A loop aspartate, flanked by isoleucine and leucine, distinguished the site that a nanobody (VHH) occupied on a bacterial DUF488 domain-containing protein. All structures and effects on binding were computed rather than measured.

Target sequence: MEVVIKRIYSNADAGDGARVLIDRLWPRGVRKEAAEIDLWLKSAAPSPELRTRWHADPAGHEPEHFAAFAAAYREELSQGEARDAVDQLVQLARNSKRLTLLYASRNETTNHAMVLRDAVLQRAAESGAELFSENLA

Starting nanobody: QVQLVESGGGLVQPGGSLRLSCAASRSISNLAYMGWYRQAPGKERESVASHDDLIGTKYADSVKGRFTISRDNAKNTVYLQMNSLKPEDTAVYYCTTRLLRKSPNSWGQGTQVTVSS

Predicted starting complex, target first:
Amino acid sequence: MEVVIKRIYSNADAGDGARVLIDRLWPRGVRKEAAEIDLWLKSAAPSPELRTRWHADPAGHEPEHFAAFAAAYREELSQGEARDAVDQLVQLARNSKRLTLLYASRNETTNHAMVLRDAVLQRAAESGAELFSENLA
Amino acid sequence: QVQLVESGGGLVQPGGSLRLSCAASRSISNLAYMGWYRQAPGKERESVASHDDLIGTKYADSVKGRFTISRDNAKNTVYLQMNSLKPEDTAVYYCTTRLLRKSPNSWGQGTQVTVSS
Repeated sequence: MEVVIKRIYSNADAGDGARVLIDRLWPRGVRKEAAEIDLWLKSAAPSPELRTRWHADPAGHEPEHFAAFAAAYREELSQGEARDAVDQLVQLARNSKRLTLLYASRNETTNHAMVLRDAVLQRAAESGAELFSENLA
Repeated sequence: QVQLVESGGGLVQPGGSLRLSCAASRSISNLAYMGWYRQAPGKERESVASHDDLIGTKYADSVKGRFTISRDNAKNTVYLQMNSLKPEDTAVYYCTTRLLRKSPNSWGQGTQVTVSS
């Protein structure tokens, strides 16, 4: 199984597998009928508060600033609805040849999708059968 | 795999109300689609109410204004509130979900609703 990130504005490919949008807001210029997404998973996105702080930081893409954002986002992903969303993404990744996390951000090298992908991969590695057993109760 | 179990059906007089519940074995917070279908004897299964993650909520014309779909994510439960019931609403009601837009539906085993004097 593979977990990759891809801009939603890039062409859909049959090899993308499960296509999941992980932005909280709908992407500008994309019609919902034509979006070719399998799921819009808003609860996996950074909280509105965290997103606002991230976008207000003019140096947000600098390594130390991005590291601070990433740490806060990982904390959100460890609890509540965001934790449940990561667990769902782990199951989708295991049940698909590929899970493609879709995002709208122009910066393809420093974005929340990278952080989420790594969180999904780490959750899958740490908590395979045990995680699924706990979530099925 | 999501297991779905409907409950809340029964016998009710015309004009009455029922609330159907659909308990899911897993979280339903993030589904592409959830809905209620019904099947009367000798008829095909038909959509009654649904919620699509992108498109929103839709109702069959025959139930608009009388039925409301809702959910409680904390309880992993989907509801169908049915008001002003009519004999024509008599059917087995099925809960359904899709995890992904293009996935096959998961179905419950159904609950009987009978509207009769």

Residues were numbered sequentially along each chain, not by an antibody convention. Initially, binder CDR3 residues Leu100 and Arg101 met that aspartate, target Asp38. In CDR2, Asp53 and Leu54 lay against target Trp40, while CDR1 Asn30 hydrogen-bonded to target Ser43 and Gln88.

## Variant 1: D53N and L54I

With D53N and L54I in CDR2, the nanobody ranked far higher than the starting design. Asn53 kept the hydrogen bond to the target Trp40 backbone and also rested against that residue. Ile54 retained target Trp26 and Ile37 but exchanged Trp40 for Lys32. Elsewhere, binder Ile55 reached target Lys32 and binder Lys102 formed a salt bridge with target Asp38, although binder Arg101 lost a hydrogen bond. Removing a charge beside a hydrophobic patch may have helped, but neither substitution was isolated. Both entered the parent sequence.

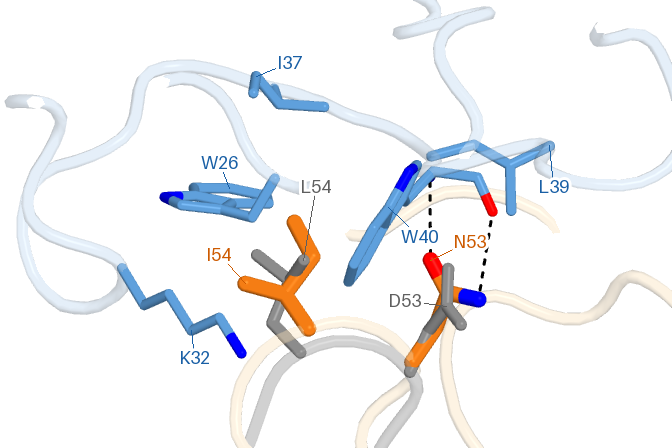
D53N and L54I are shown with old side chains in gray, new ones in orange and target residues, including Trp26, Lys32 and Trp40, in blue. These views use one predicted model apiece and draw its polar contacts as dashes; the text goes by what most predictions agree on, which may be fewer bonds.

## Variant 2: L100F and R101A

Computed binding went down after L100F and R101A in CDR3, and the parent sequence was retained. Phe100 kept leucine's contacts with target Leu39 and Leu92 but lost Asp38. Ala101 preserved the backbone hydrogen bond to target Asp38. A poorly fitting ring, or less positive charge near the aspartate, could have accounted for the decline.

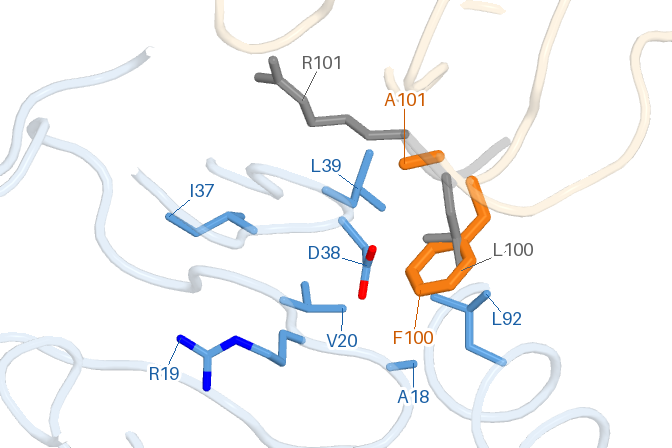
L100F and R101A are shown beside target Asp38, Leu39 and Leu92.

## Variant 3: L99Y and R101F

The CDR3 substitutions L99Y and R101F were together predicted to be severely damaging and were discarded. Tyr99, like leucine, only grazed the target, while Phe101 maintained arginine's contacts with target Asp38. These nearly unchanged contacts did not explain the loss.

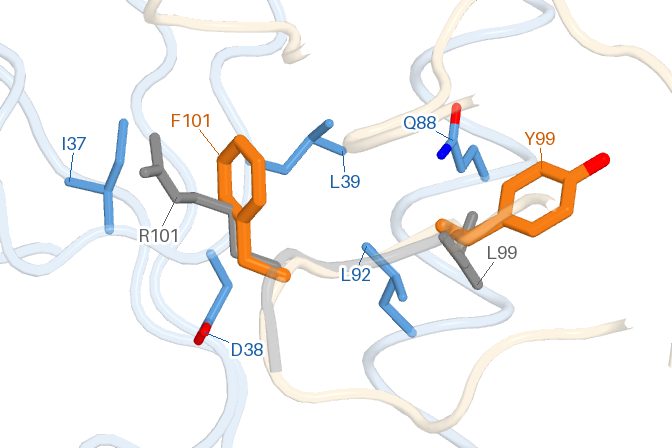
L99Y and R101F appear with target Asp38, Leu39 and Gln88.

## Variant 4: L31R and R101P

Combining L31R in CDR1 with R101P in CDR3 gave a variant that ranked far lower and was dropped. It could not be placed reliably on the target. Binder Leu31 had only brushed target Leu39, whereas binder Arg101 had paired with the target Asp38 backbone. Proline, which restricts the backbone and lacks an amide hydrogen, may have disrupted that pairing, although the charge at position 31 could also have interfered.

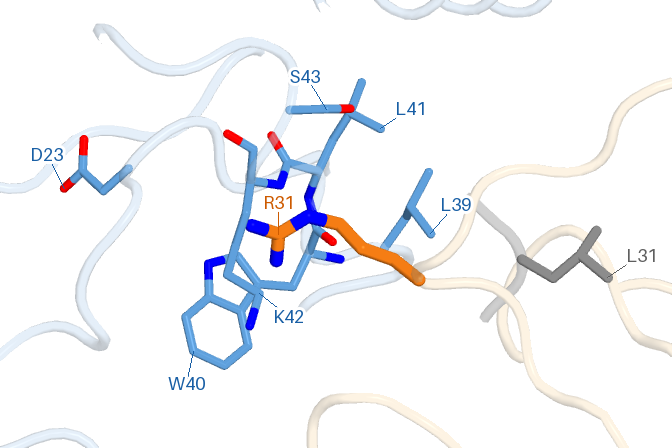
L31R is overlaid on the parent's pose near target Leu39, Trp40 and Leu41.

## Variant 5: A32Y and I54Q

A32Y in CDR1 and I54Q in CDR2 were expected to make a much weaker binder, and neither was kept. Position 32 remained marginal to the interface. Gln54 still met target Trp26 and Ile37 and made a backbone hydrogen bond to Lys32, but binder Ile55 lost its contact with that lysine. A polar amide may have suited the hydrophobic patch poorly, or the bulky tyrosine may have disturbed the loops.

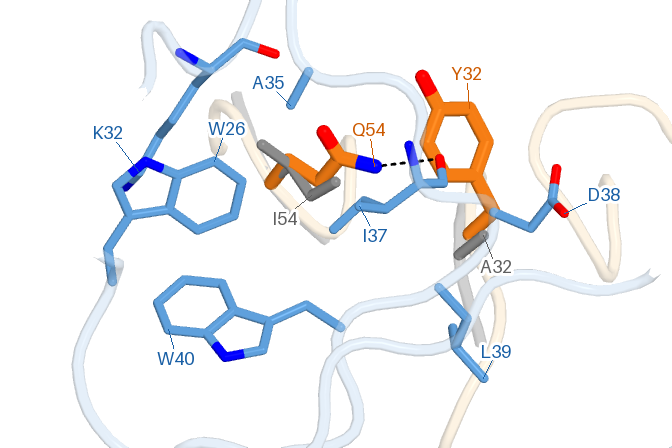
A32Y and I54Q are shown with target Trp26, Lys32, Ile37 and Leu39.

## Variant 6: L99Y and R101S

Pairing L99Y with R101S lowered computed binding, so the parent sequence stood. Tyr99 again stayed peripheral. Ser101 added a hydrogen bond to the target Asp38 backbone, while binder Leu100 lost contact with target Leu39. Since variant 3 shared L99Y, serine was predicted to be less damaging than phenylalanine in this background, perhaps because a small polar group better suited the neighboring backbone.

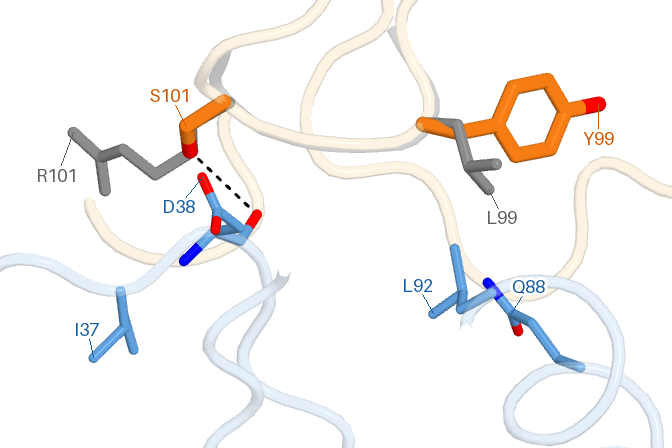
L99Y and R101S are drawn near target Ile37, Asp38 and Gln88.

## Variant 7: N30S and K102R

N30S in CDR1 and K102R in CDR3 were jointly predicted to be advantageous and joined the parent sequence. Ser30 gave up asparagine's contact with target Leu41 and its side-chain hydrogen bonds, keeping only the backbone bond to target Gln88. However, binder Ser29 now engaged target Asp84 and Gln88. Arg102 preserved lysine's salt bridge to target Asp38 and hydrogen bond to the target Gly17 backbone. The smaller residue 30 may have let CDR1 settle against the helix, although arginine could also have contributed.

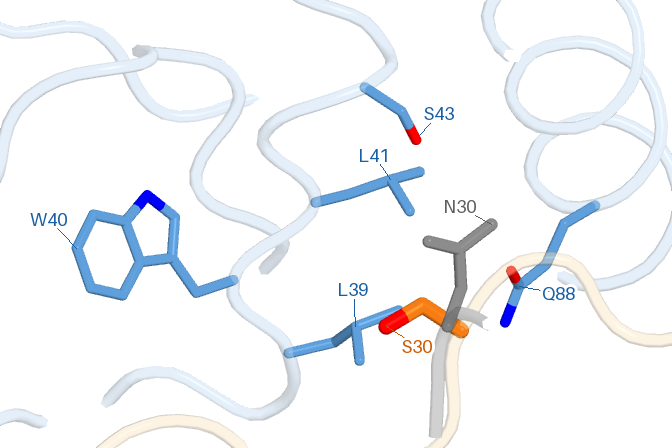
N30S is shown beside target Leu41, Ser43 and Gln88.

## Variant 8: I54L and R101G

Computed binding fell sharply with I54L in CDR2 and R101G in CDR3, which were not retained. No dependable binding arrangement emerged. In the parent sequence, Ile54 had met target Trp26, Lys32 and Ile37, and Arg101 had held target Asp38. Altering the first residue's branching while making CDR3 more flexible may have loosened both attachments.

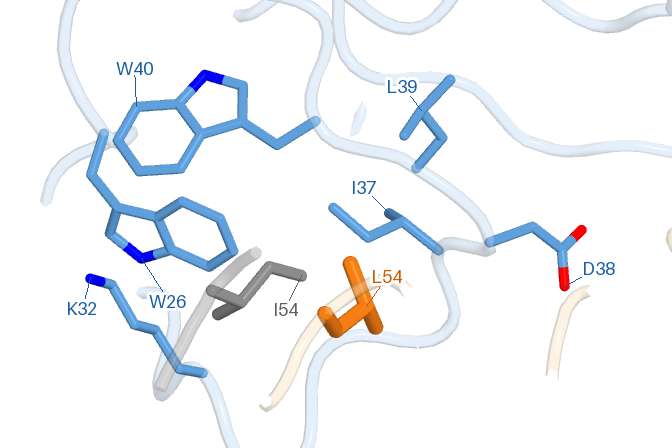
I54L appears with target Trp26, Lys32, Ile37 and Trp40.

## Variant 9: I55W and R101V

The variant carrying I55W in CDR2 and R101V in CDR3 ranked far lower and was set aside. Trp55 still lay against target Lys32 and Glu33, and Val101 kept the contacts with target Asp38. Binder Ser29, however, lost its hold on target Asp84 and Gln88, suggesting an effect that spread to CDR1. The local contacts offered no explanation.

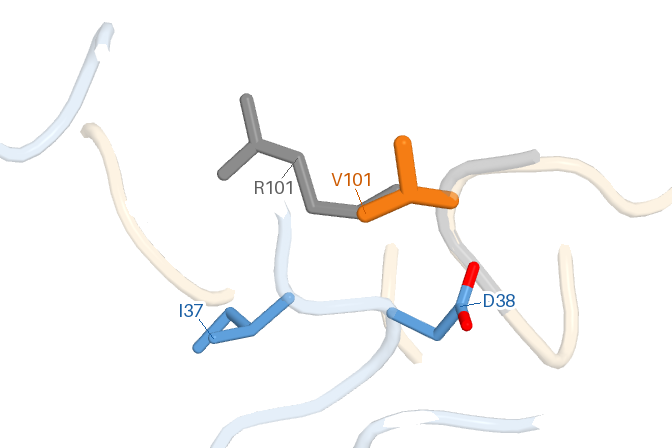
R101V is shown next to target Ile37 and Asp38.

## Variant 10: L31Q and R102A

A much weaker binder was expected from L31Q in CDR1 with R102A in CDR3, leaving the parent sequence unchanged. The modelled placement was too uncertain to assign contacts. Alanine could not reproduce arginine's salt bridge to target Asp38 or its side-chain hydrogen bond to target Gly17. That was a plausible cause, although binder Leu31 may have supported its own loop despite scant target contact.

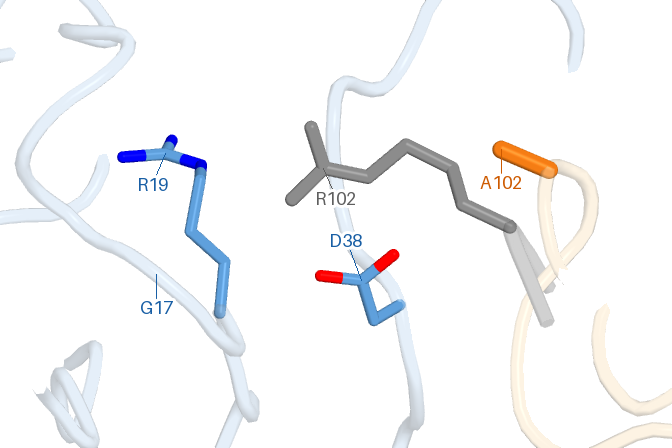
R102A is overlaid on the parent's pose beside target Gly17, Arg19 and Asp38.

## Variant 11: I28V and S29D

Computed binding went up with I28V and S29D in CDR1, and both were carried forward. Val28 settled against target Gln88, which isoleucine had only skimmed. Asp29 retained the target Asp84 contact and backbone bond to Gln88, added contacts with target Leu41, Glu81 and Ala85, and hydrogen-bonded to target Ser43. This broader engagement apparently outweighed the nearby negative charge of Glu81.

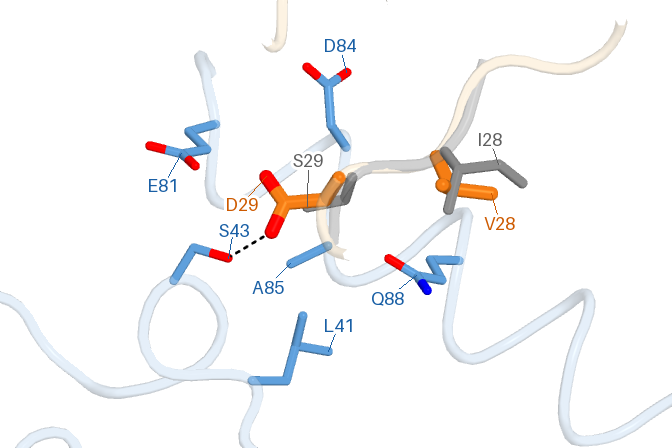
I28V and S29D are drawn with target Ser43, Glu81, Asp84 and Gln88.

## Variant 12: I54L and I55G

The CDR2 pair I54L and I55G was predicted to be highly damaging and was not adopted. Leu54 added contact with target Trp40, but Gly55 lost isoleucine's contacts with target Lys32 and Glu33. Binder Val28 also released target Gln88, and binder Asp29 lost target Leu41 and Ser43. A side chain at position 55 may have steadied the interface by covering the nonpolar portions of the lysine and glutamate.

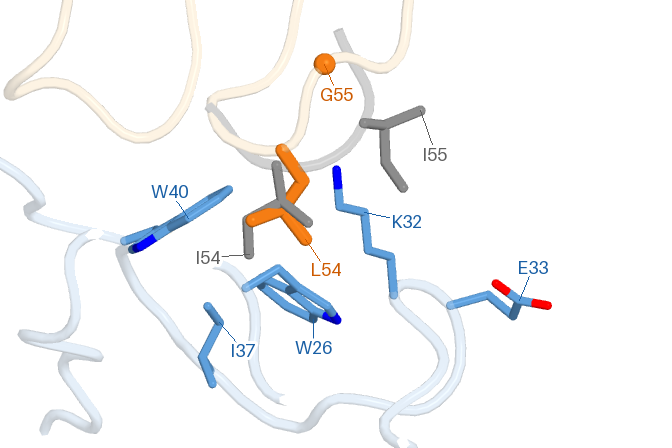
I54L and I55G appear beside target Trp26, Lys32, Glu33 and Trp40.

## Variant 13: D29I and S30V

D29I and S30V in CDR1 were predicted to be tolerated, ranking about level with the parent sequence, which was kept. Ile29 lost target Leu41 and the Ser43 hydrogen bond but removed the like charge near target Glu81. Val30 gained target Leu39 and Leu41, and both backbone bonds to target Gln88 persisted. The gains and losses may have cancelled.

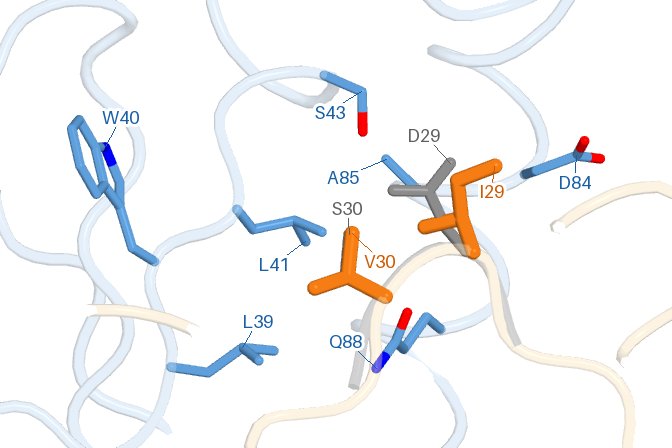
D29I and S30V are shown with target Leu39, Leu41, Ser43 and Gln88.

## Variant 14: I54L and L100G

With I54L in CDR2 and L100G in CDR3, the nanobody ranked far lower, and the pair was discarded. Leu54 traded target Lys32 for Trp40, while Gly100 scarcely reached target Asp38 and Leu92. The binder shifted, and its Val28 and Asp29 lost contacts. Removing Leu100 may have eliminated a hydrophobic anchor, although I54L could have shared responsibility.

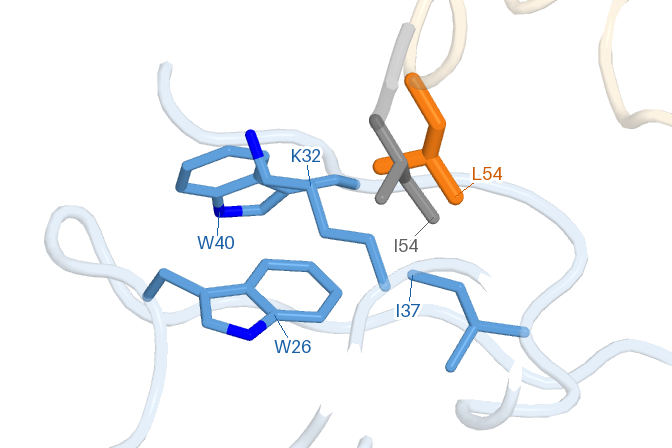
I54L is drawn among target Trp26, Lys32, Ile37 and Trp40.

## Variant 15: D29H and N53M

D29H in CDR1 and N53M in CDR2 were expected to yield a weaker binder and were not kept. His29 retained the hydrogen bond to target Ser43 but lost target Leu41 and the backbone bond to Gln88. Met53 lay against target Leu39 and Trp40 without asparagine's hydrogen bond. The added nonpolar contact apparently did not compensate for these losses.

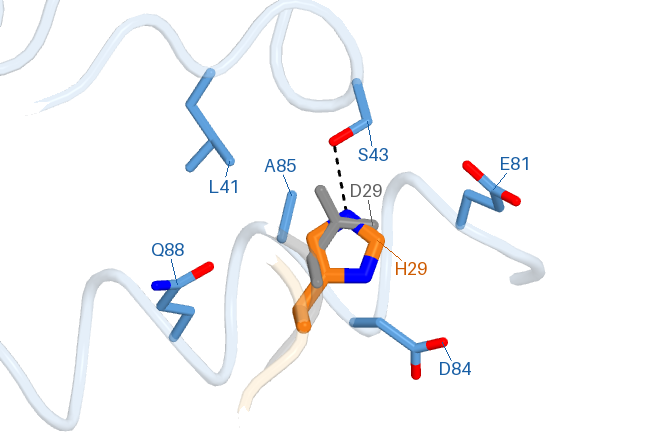
D29H is shown near target Ser43, Glu81, Asp84 and Gln88.

## Final design and interface preferences

Variant 11 was the best overall and ranked far higher than the start. It carried I28V, S29D, N30S, D53N, L54I and K102R.

Final nanobody: QVQLVESGGGLVQPGGSLRLSCAASRSVDSLAYMGWYRQAPGKERESVASHDNIIGTKYADSVKGRFTISRDNAKNTVYLQMNSLKPEDTAVYYCTTRLLRRSPNSWGQGTQVTVSS

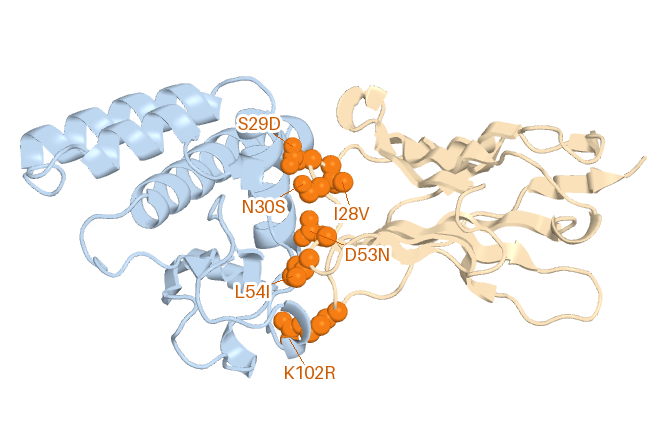
The final complex is shown with the target in pale blue, the binder in pale orange and side chains differing from the start as orange spheres.

Because substitutions came in pairs, preferences at single positions remained inferences. In CDR3, the predictions favored Leu100 against target Leu92, Arg101 along the target Ile37 and Asp38 backbone, and a positive side chain at 102 to pair with Asp38. In CDR2, they favored a neutral, hydrogen-bonding Asn53 at target Trp40, with branched hydrophobic Ile54 and Ile55 covering target Trp26, Lys32, Glu33 and Ile37. In CDR1, they favored compact residues at 28 to 30 that preserved backbone bonds to target Gln88, accepting either a polar or an aliphatic pair at 29 and 30.

The predictions argued against replacing binder Arg101, Ile54 or Leu31, removing the charge at 102, placing glycine at 55 or 100, or introducing aromatic bulk at 32, 55, 99 or 100. Every variant containing such a change ranked lower, sometimes even when its local contacts survived.